User: The target is the hydrolase-like protein from Orpheovirus IHUMI-LCC2, possibly just one domain of it: MADRRLITDETDLHDINIVVVVKDVNKLEEDGFTIDRKIAGSIVCQPPKGYTRKHLVQDDNIIRYQTPTYINKN

The starting binder is a nanobody: QVQLVEYGGGSVQAGGYLRLSCVASGSTSGIFAMGWYRQAPGKERELVASISSLGLTEYADSVKGRFTISRDNAKNTVYLQMNSLKPEDTAVYYCAAEVLRGRVTTYWGQGTQVTVSS

A model of the two together, with the target as the first chain:
Amino acid sequence: MADRRLITDETDLHDINIVVVVKDVNKLEEDGFTIDRKIAGSIVCQPPKGYTRKHLVQDDNIIRYQTPTYINKN
Amino acid sequence: QVQLVEYGGGSVQAGGYLRLSCVASGSTSGIFAMGWYRQAPGKERELVASISSLGLTEYADSVKGRFTISRDNAKNTVYLQMNSLKPEDTAVYYCAAEVLRGRVTTYWGQGTQVTVSS
């Protein structure tokens, strides 16, 4: 049995990597995202505190995104 | 854990072509990108080409127009078609997979040698 935490639409994504394609990279930094790196034209980043998948759906700067389904607890 | 195996390396004369493939196995459900990097002796490992699950590609400037990355959507397999090969393309080519689970982790293959002779 794996010890996993499921990511839902209301899970705070702070300190979790997400992958996004954006219109404006500078806006990510202005909005409090931490940019880790760029891979294959996408940005790996960590959202600000309180940012959820619901915010991703409504964010006009985000063209495409991928969030993890779950996180292993170690 | 993700295991990556590269195929298709070898020796070819300048102007020739090669096709590399890389097969991912194991816990592959979190792979969001795969790609090819290369390293020549005494040089840093550099990106050659990558492709994401979001359908985006990236190429090093030195290979644009000559190399094409593609992905088999039914498999965790990525290909690199290498055309108009130059001696400068000589390197060990490594497959990489980027896995998204809380954090992004990069897994590497053992590499396959590509040698381009004048």

Where do they meet?

Advisor: The site includes the target's hydrophobic strand residues V19, V21, I39 and V44, along with R37, R64, Q66 and loops at D15 to N17, A40 to G41 and T67 to P68. All structures and effects of edits described here are computed, not measured. Numbering runs sequentially along each chain and follows no antibody scheme.

User: What do S52D and R101S do in the first round?

Advisor: Binder S52, in CDR2, only grazes target A40, while R101, in CDR3, brushes target P68 and Y70. With both edits, predicted binding is stronger, and this becomes the working design. D52 rests against target A40 and S42, hydrogen bonding to S42 and to the backbone of G41 and S42. S101 has no lasting contact. The aspartate plausibly anchors this turn, though the two edits' contributions cannot be separated.

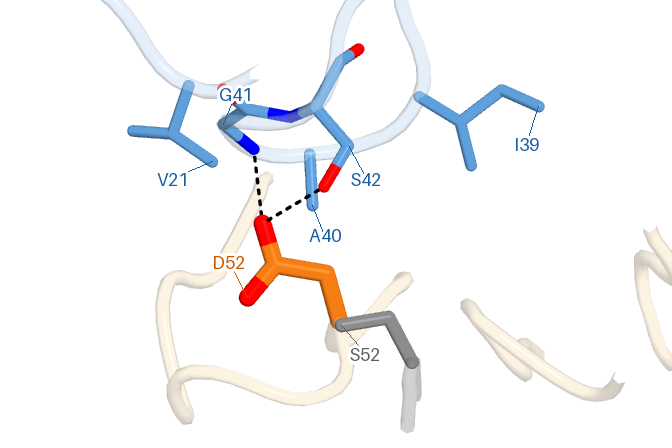
S52D near target A40, G41 and S42, with the old side chain gray, the new one orange and target residues blue. These views use one predicted model apiece and draw its polar contacts as dashes; only those that persist from model to model count as bonds in the text.

User: What about G102R?

Advisor: G102, in the binder's CDR3, hardly reaches target P68. Predicted affinity increases, and the edit is kept. R102 forms a salt bridge with target D15, lies against I71 and hydrogen bonds to the backbone of D15 and N17. Binder R103 also gains a salt bridge to D15, so the benefit probably comes from both arginines engaging that acidic residue.

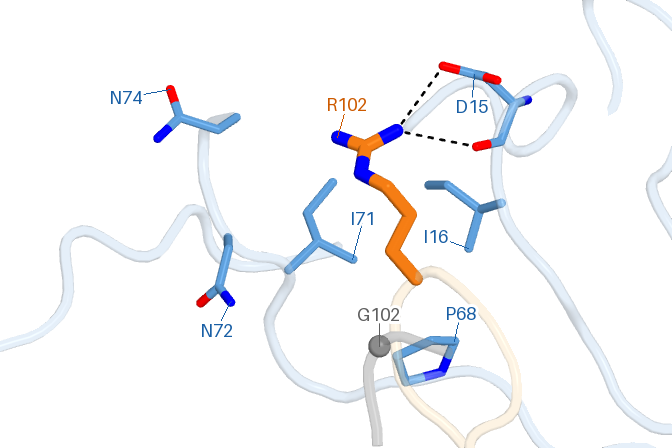
G102R with target D15, P68 and I71.

User: And L54F?

Advisor: Binder L54, in CDR2, sits against target V21 and R64. The modelled interaction gets stronger, so F54 joins the working design. The ring keeps both contacts and adds target Y65, while binder S53 regains a hydrogen bond to target Q66. A broad aromatic face likely covers this patch better than leucine does.

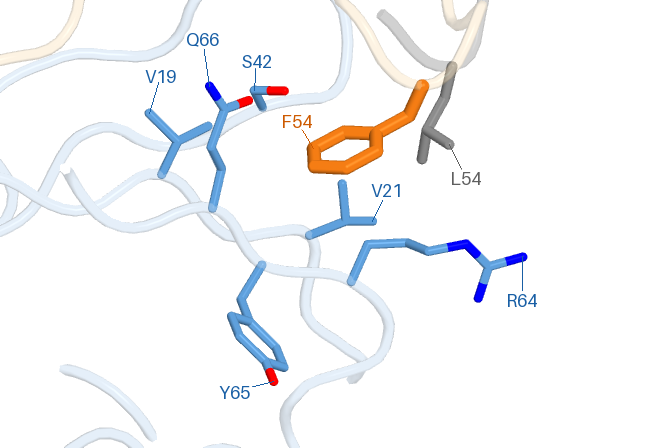
L54F beside target V21, R64 and Y65.

User: How does the same substitution fare nearby, as L56F?

Advisor: Binder L56 contacts target V21 and G41. The edit is predicted to be tolerated, with no clear gain, and L56 stays. Phenylalanine touches the same two residues, suggesting that its extra surface finds nothing more to cover.

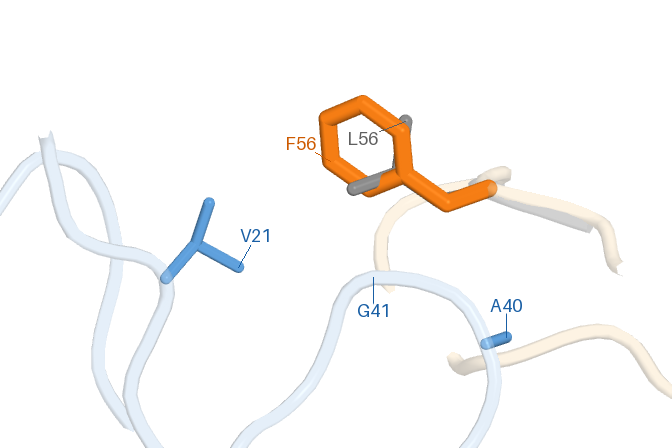
L56F beside target V21 and G41.

User: What happens with L100I?

Advisor: L100, in the binder's CDR3, nestles among target N17, V19, Q66, T67 and P68. Predicted binding is weaker, so leucine remains. Isoleucine trades target N17 for I18, and binder S53 loses its hydrogen bond to target Q66. The two side chains match in size and are both hydrophobic, so branching closer to the backbone probably fits less well.

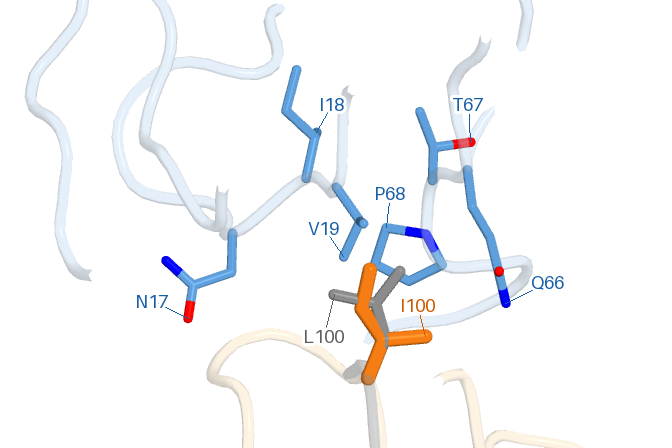
L100I among target N17, I18, V19 and Q66.

User: What about F54R together with R103V?

Advisor: Binder F54 covers target V21, R64 and Y65, and R103 holds target D15 through a salt bridge and a hydrogen bond to its backbone. Predicted affinity decreases sharply, and neither edit is kept. R54 gives up V21 and Y65 and brings a positive charge close to target R64, while V103 loses D15 and merely grazes target N17. Repulsion and the missing salt bridge could both contribute.

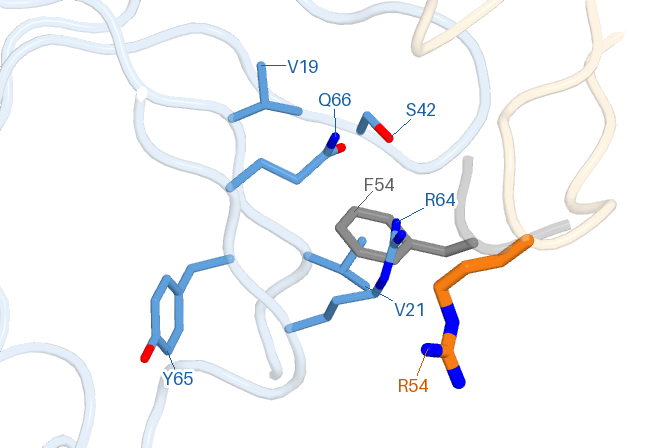
F54R near target V21, R64 and Y65.

User: And A33N with R102G?

Advisor: Binder A33, in CDR1, lightly touches target I39, and R102 engages target D15, N17 and I71. The pair is computed to be strongly unfavorable and is dropped. G102 retains only the backbone hydrogen bond with N17. N33 still scarcely meets I39, but binder D52 loses its hydrogen bonds to the backbone of target G41 and S42. Two anchoring points seem to suffer, and neither edit can be blamed alone.

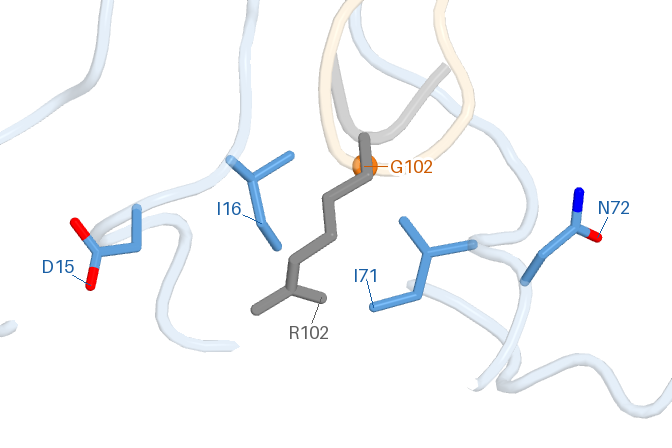
R102G with target D15 and I71.

User: What does R103E do?

Advisor: Binder R103 pairs with target D15. The modelled interaction gets much weaker, so arginine stays. E103 only brushes target N17, and other CDR3 contacts go too: binder R102 with target I71, and the hydrogen bonds from binder V104 and T106 to target N17 and R37. Replacing a salt bridge partner with an acid likely unsettles the loop.

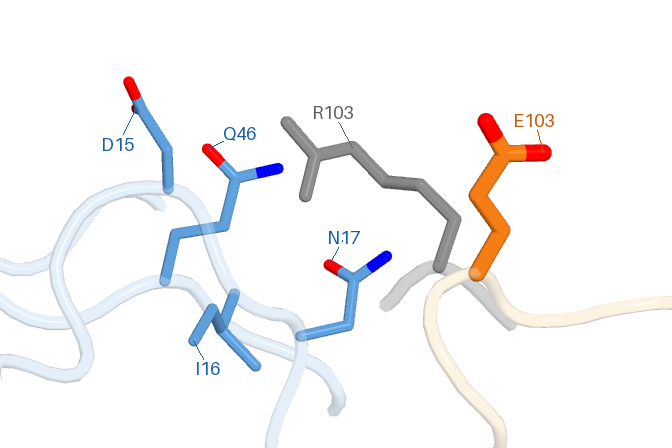
R103E near target D15 and N17.

User: How does L100Q fare?

Advisor: Binder L100 lies between target N17, V19 and the stretch from Q66 to P68. Glutamine is predicted to be very damaging and is not adopted. It hydrogen bonds to target Q66 and to the backbone of N17 and Q66, but loses V19. The new bonds apparently cannot repay the loss of hydrophobic contact and the cost of taking an amide out of water.

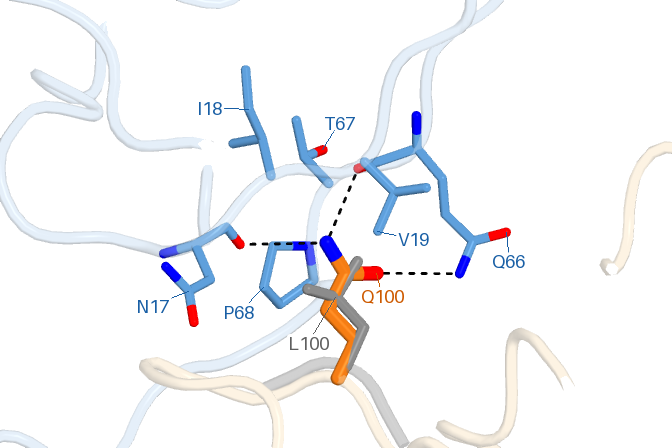
L100Q among target N17, V19 and Q66.

User: And L100W?

Advisor: The starting point is again leucine, against target N17, V19 and Q66 to P68. Predicted binding is far weaker, leaving the working design unchanged. Tryptophan keeps all those partners, adds target I18 and hydrogen bonds to the N17 backbone. However, binder R102 loses its salt bridge to target D15 and its backbone bond with N17. The bulky ring probably gains its contacts by displacing the neighboring part of CDR3.

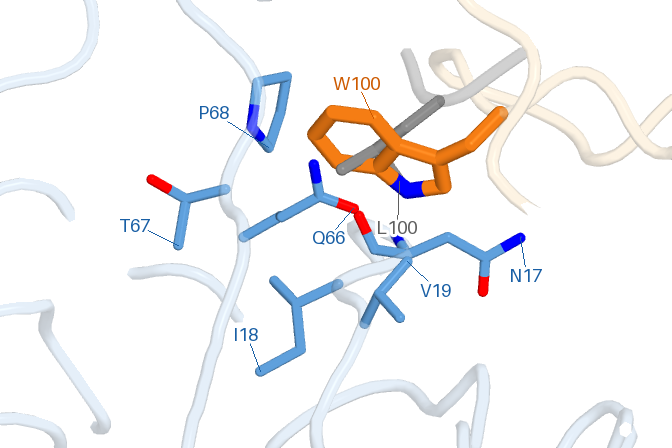
L100W among target N17, I18, V19 and P68.

User: What about tryptophan in CDR2, as F54W?

Advisor: Binder F54 rests on target V21, R64 and Y65. Predicted affinity is about the same, and phenylalanine is retained. W54 additionally reaches target V19 and Q66, while binder S53 loses its hydrogen bond to Q66. There appears to be room for a larger ring, with gains and losses perhaps cancelling.

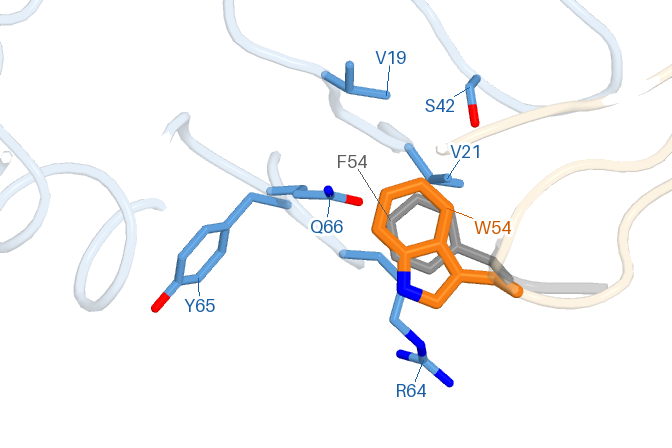
F54W beside target V19, V21, R64, Y65 and Q66.

User: What happens with F32K?

Advisor: F32, in the binder's CDR1, sits on target V19, I39 and V44. The modelled interaction gets weaker, so F32 stays. Lysine touches target V19 and Q66 but leaves I39 and V44, and binder E58 loses its hydrogen bond to target A40. A flexible, charged side chain is likely a poor cover for this hydrophobic patch.

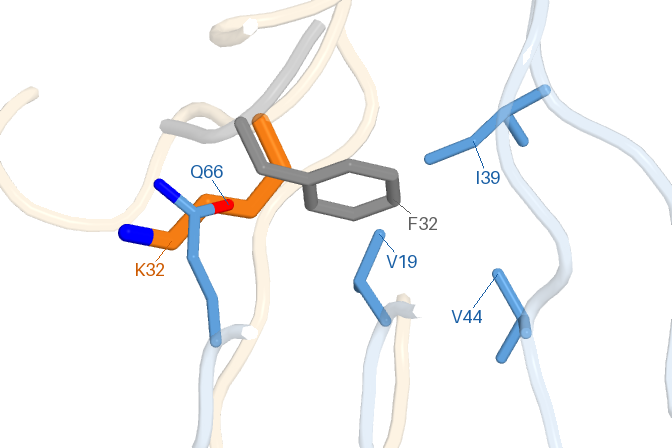
F32K with target V19, I39, V44 and Q66.

User: And next to it, A33L?

Advisor: Binder A33 makes only glancing contact with target I39. The edit is computed to be highly unfavorable and is discarded. Leucine does settle against I39, but binder D52 loses its contact with target A40 and its hydrogen bonds to the G41 and S42 backbone. Those bonds also vanish in the round containing A33N, which suggests that bulk here pushes CDR2 away from the turn.

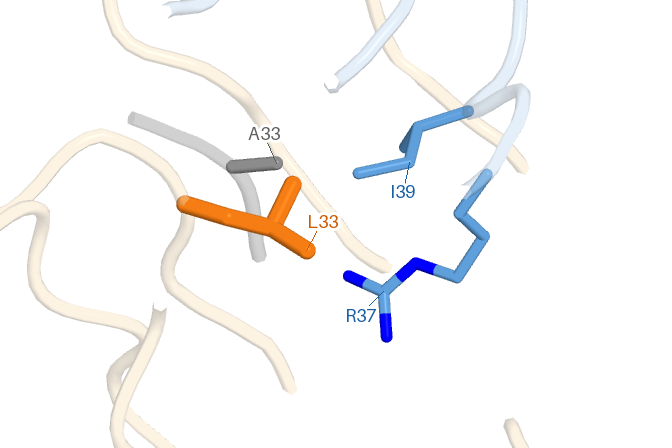
A33L near target R37 and I39.

User: What do G30N and L100K do together?

Advisor: Binder G30, in CDR1, just skims target Q66, while L100 contacts target N17, V19 and Q66 to P68. Predicted affinity decreases greatly, and both edits are set aside. N30 has no stable contact, K100 keeps only V19, and binder R102 lets go of target D15, N17 and I71. A charge in leucine's place is a plausible cause, although G30N may contribute.

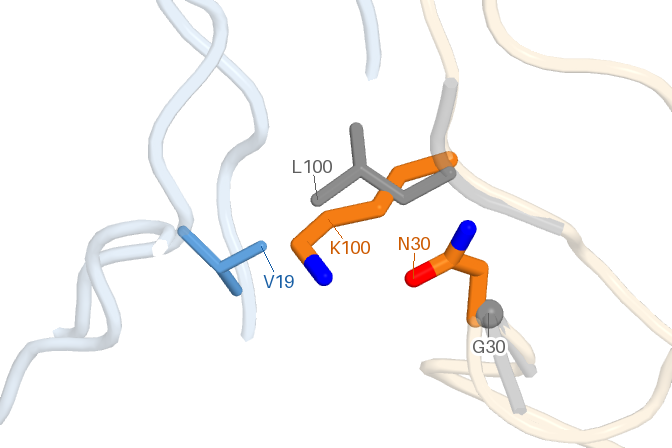
L100K and G30N with target V19, the old binder overlaid on the new pose.

User: What about S101I?

Advisor: Binder S101 lightly brushes target N17 and P68. Predicted binding is weaker, so serine remains. Isoleucine touches the same residues just as faintly, and the contacts do not explain the difference.

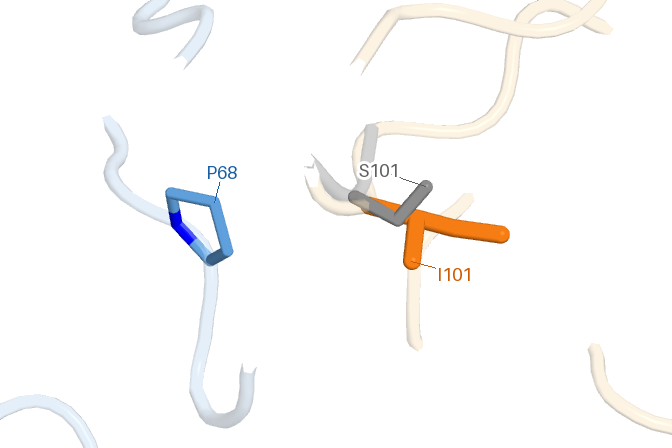
S101I near target P68.

User: And E58D?

Advisor: E58, in the binder's CDR2, hydrogen bonds to the backbone of target A40. The shorter acid is predicted to be tolerated without an advantage, so the working design keeps E58. D58 rests against A40 instead of bonding to it, suggesting that this hydrogen bond is dispensable.

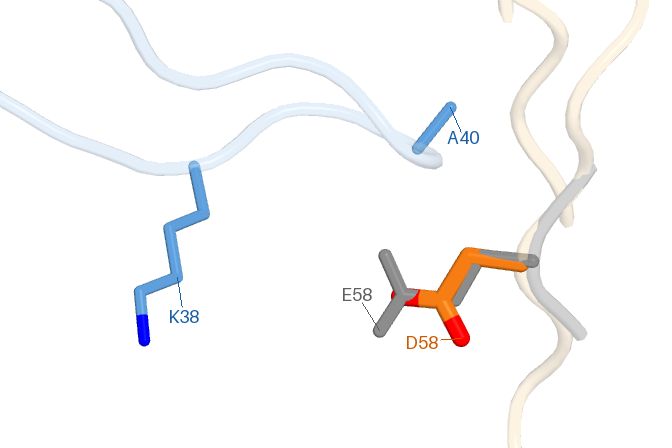
E58D near target K38 and A40.

User: How does S101N fare with R103N?

Advisor: Binder S101 grazes target N17 and P68, and R103 makes its salt bridge with target D15. The combination is predicted to be severely damaging and is not carried forward. N101 only skims target P68, T69 and Y70, and N103 hardly meets target N17. Besides the R103 salt bridge, those from binder R102 to target D15 and binder E98 to target R37 disappear. Losing R103 is a likely factor, given R103E, but this round does not isolate it.

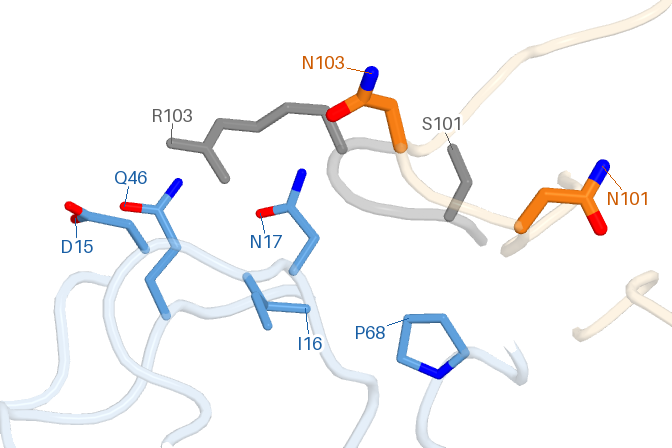
R103N and S101N with target D15, N17 and P68.

User: Which design comes out best overall?

Advisor: The working design with S52D, L54F, R101S and G102R does. Its predicted binding is far stronger than that of the starting nanobody, and its interface is modelled with confidence.

Its sequence is: QVQLVEYGGGSVQAGGYLRLSCVASGSTSGIFAMGWYRQAPGKERELVASIDSFGLTEYADSVKGRFTISRDNAKNTVYLQMNSLKPEDTAVYYCAAEVLSRRVTTYWGQGTQVTVSS

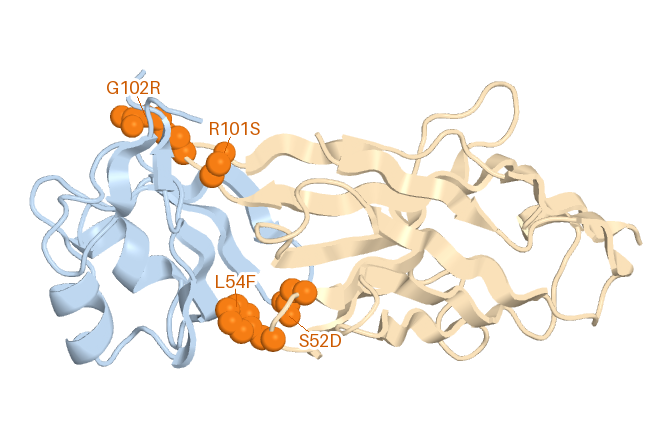
The whole final complex, with the target pale blue, the binder pale orange and side chains that differ from the start as orange spheres.

User: What does this target want from a binder?

Advisor: The predictions favor a well-fitted hydrophobic center with polar anchors around it. In the center, they favor binder F32 over target V19, I39 and V44, leucine at binder position 100 between target V19 and P68, and phenylalanine or tryptophan at binder position 54 against target V21, R64 and Y65.

Around that, they favor arginines at binder positions 102 and 103, facing target D15. The best design also has binder D52 bonded to target G41 and S42, although its benefit is seen only alongside R101S, and binder E98 paired with target R37, which no edit tests. Binder positions 56 and 58 each tolerate a conservative replacement.

On the binder, the predictions argue against lysine at 32, extra bulk at 33, isoleucine at 101, an acid at 103, and a polar, larger or differently branched side chain at 100. They also disfavor edits that add local contact while dislodging the anchors at target D15 or at G41 and S42.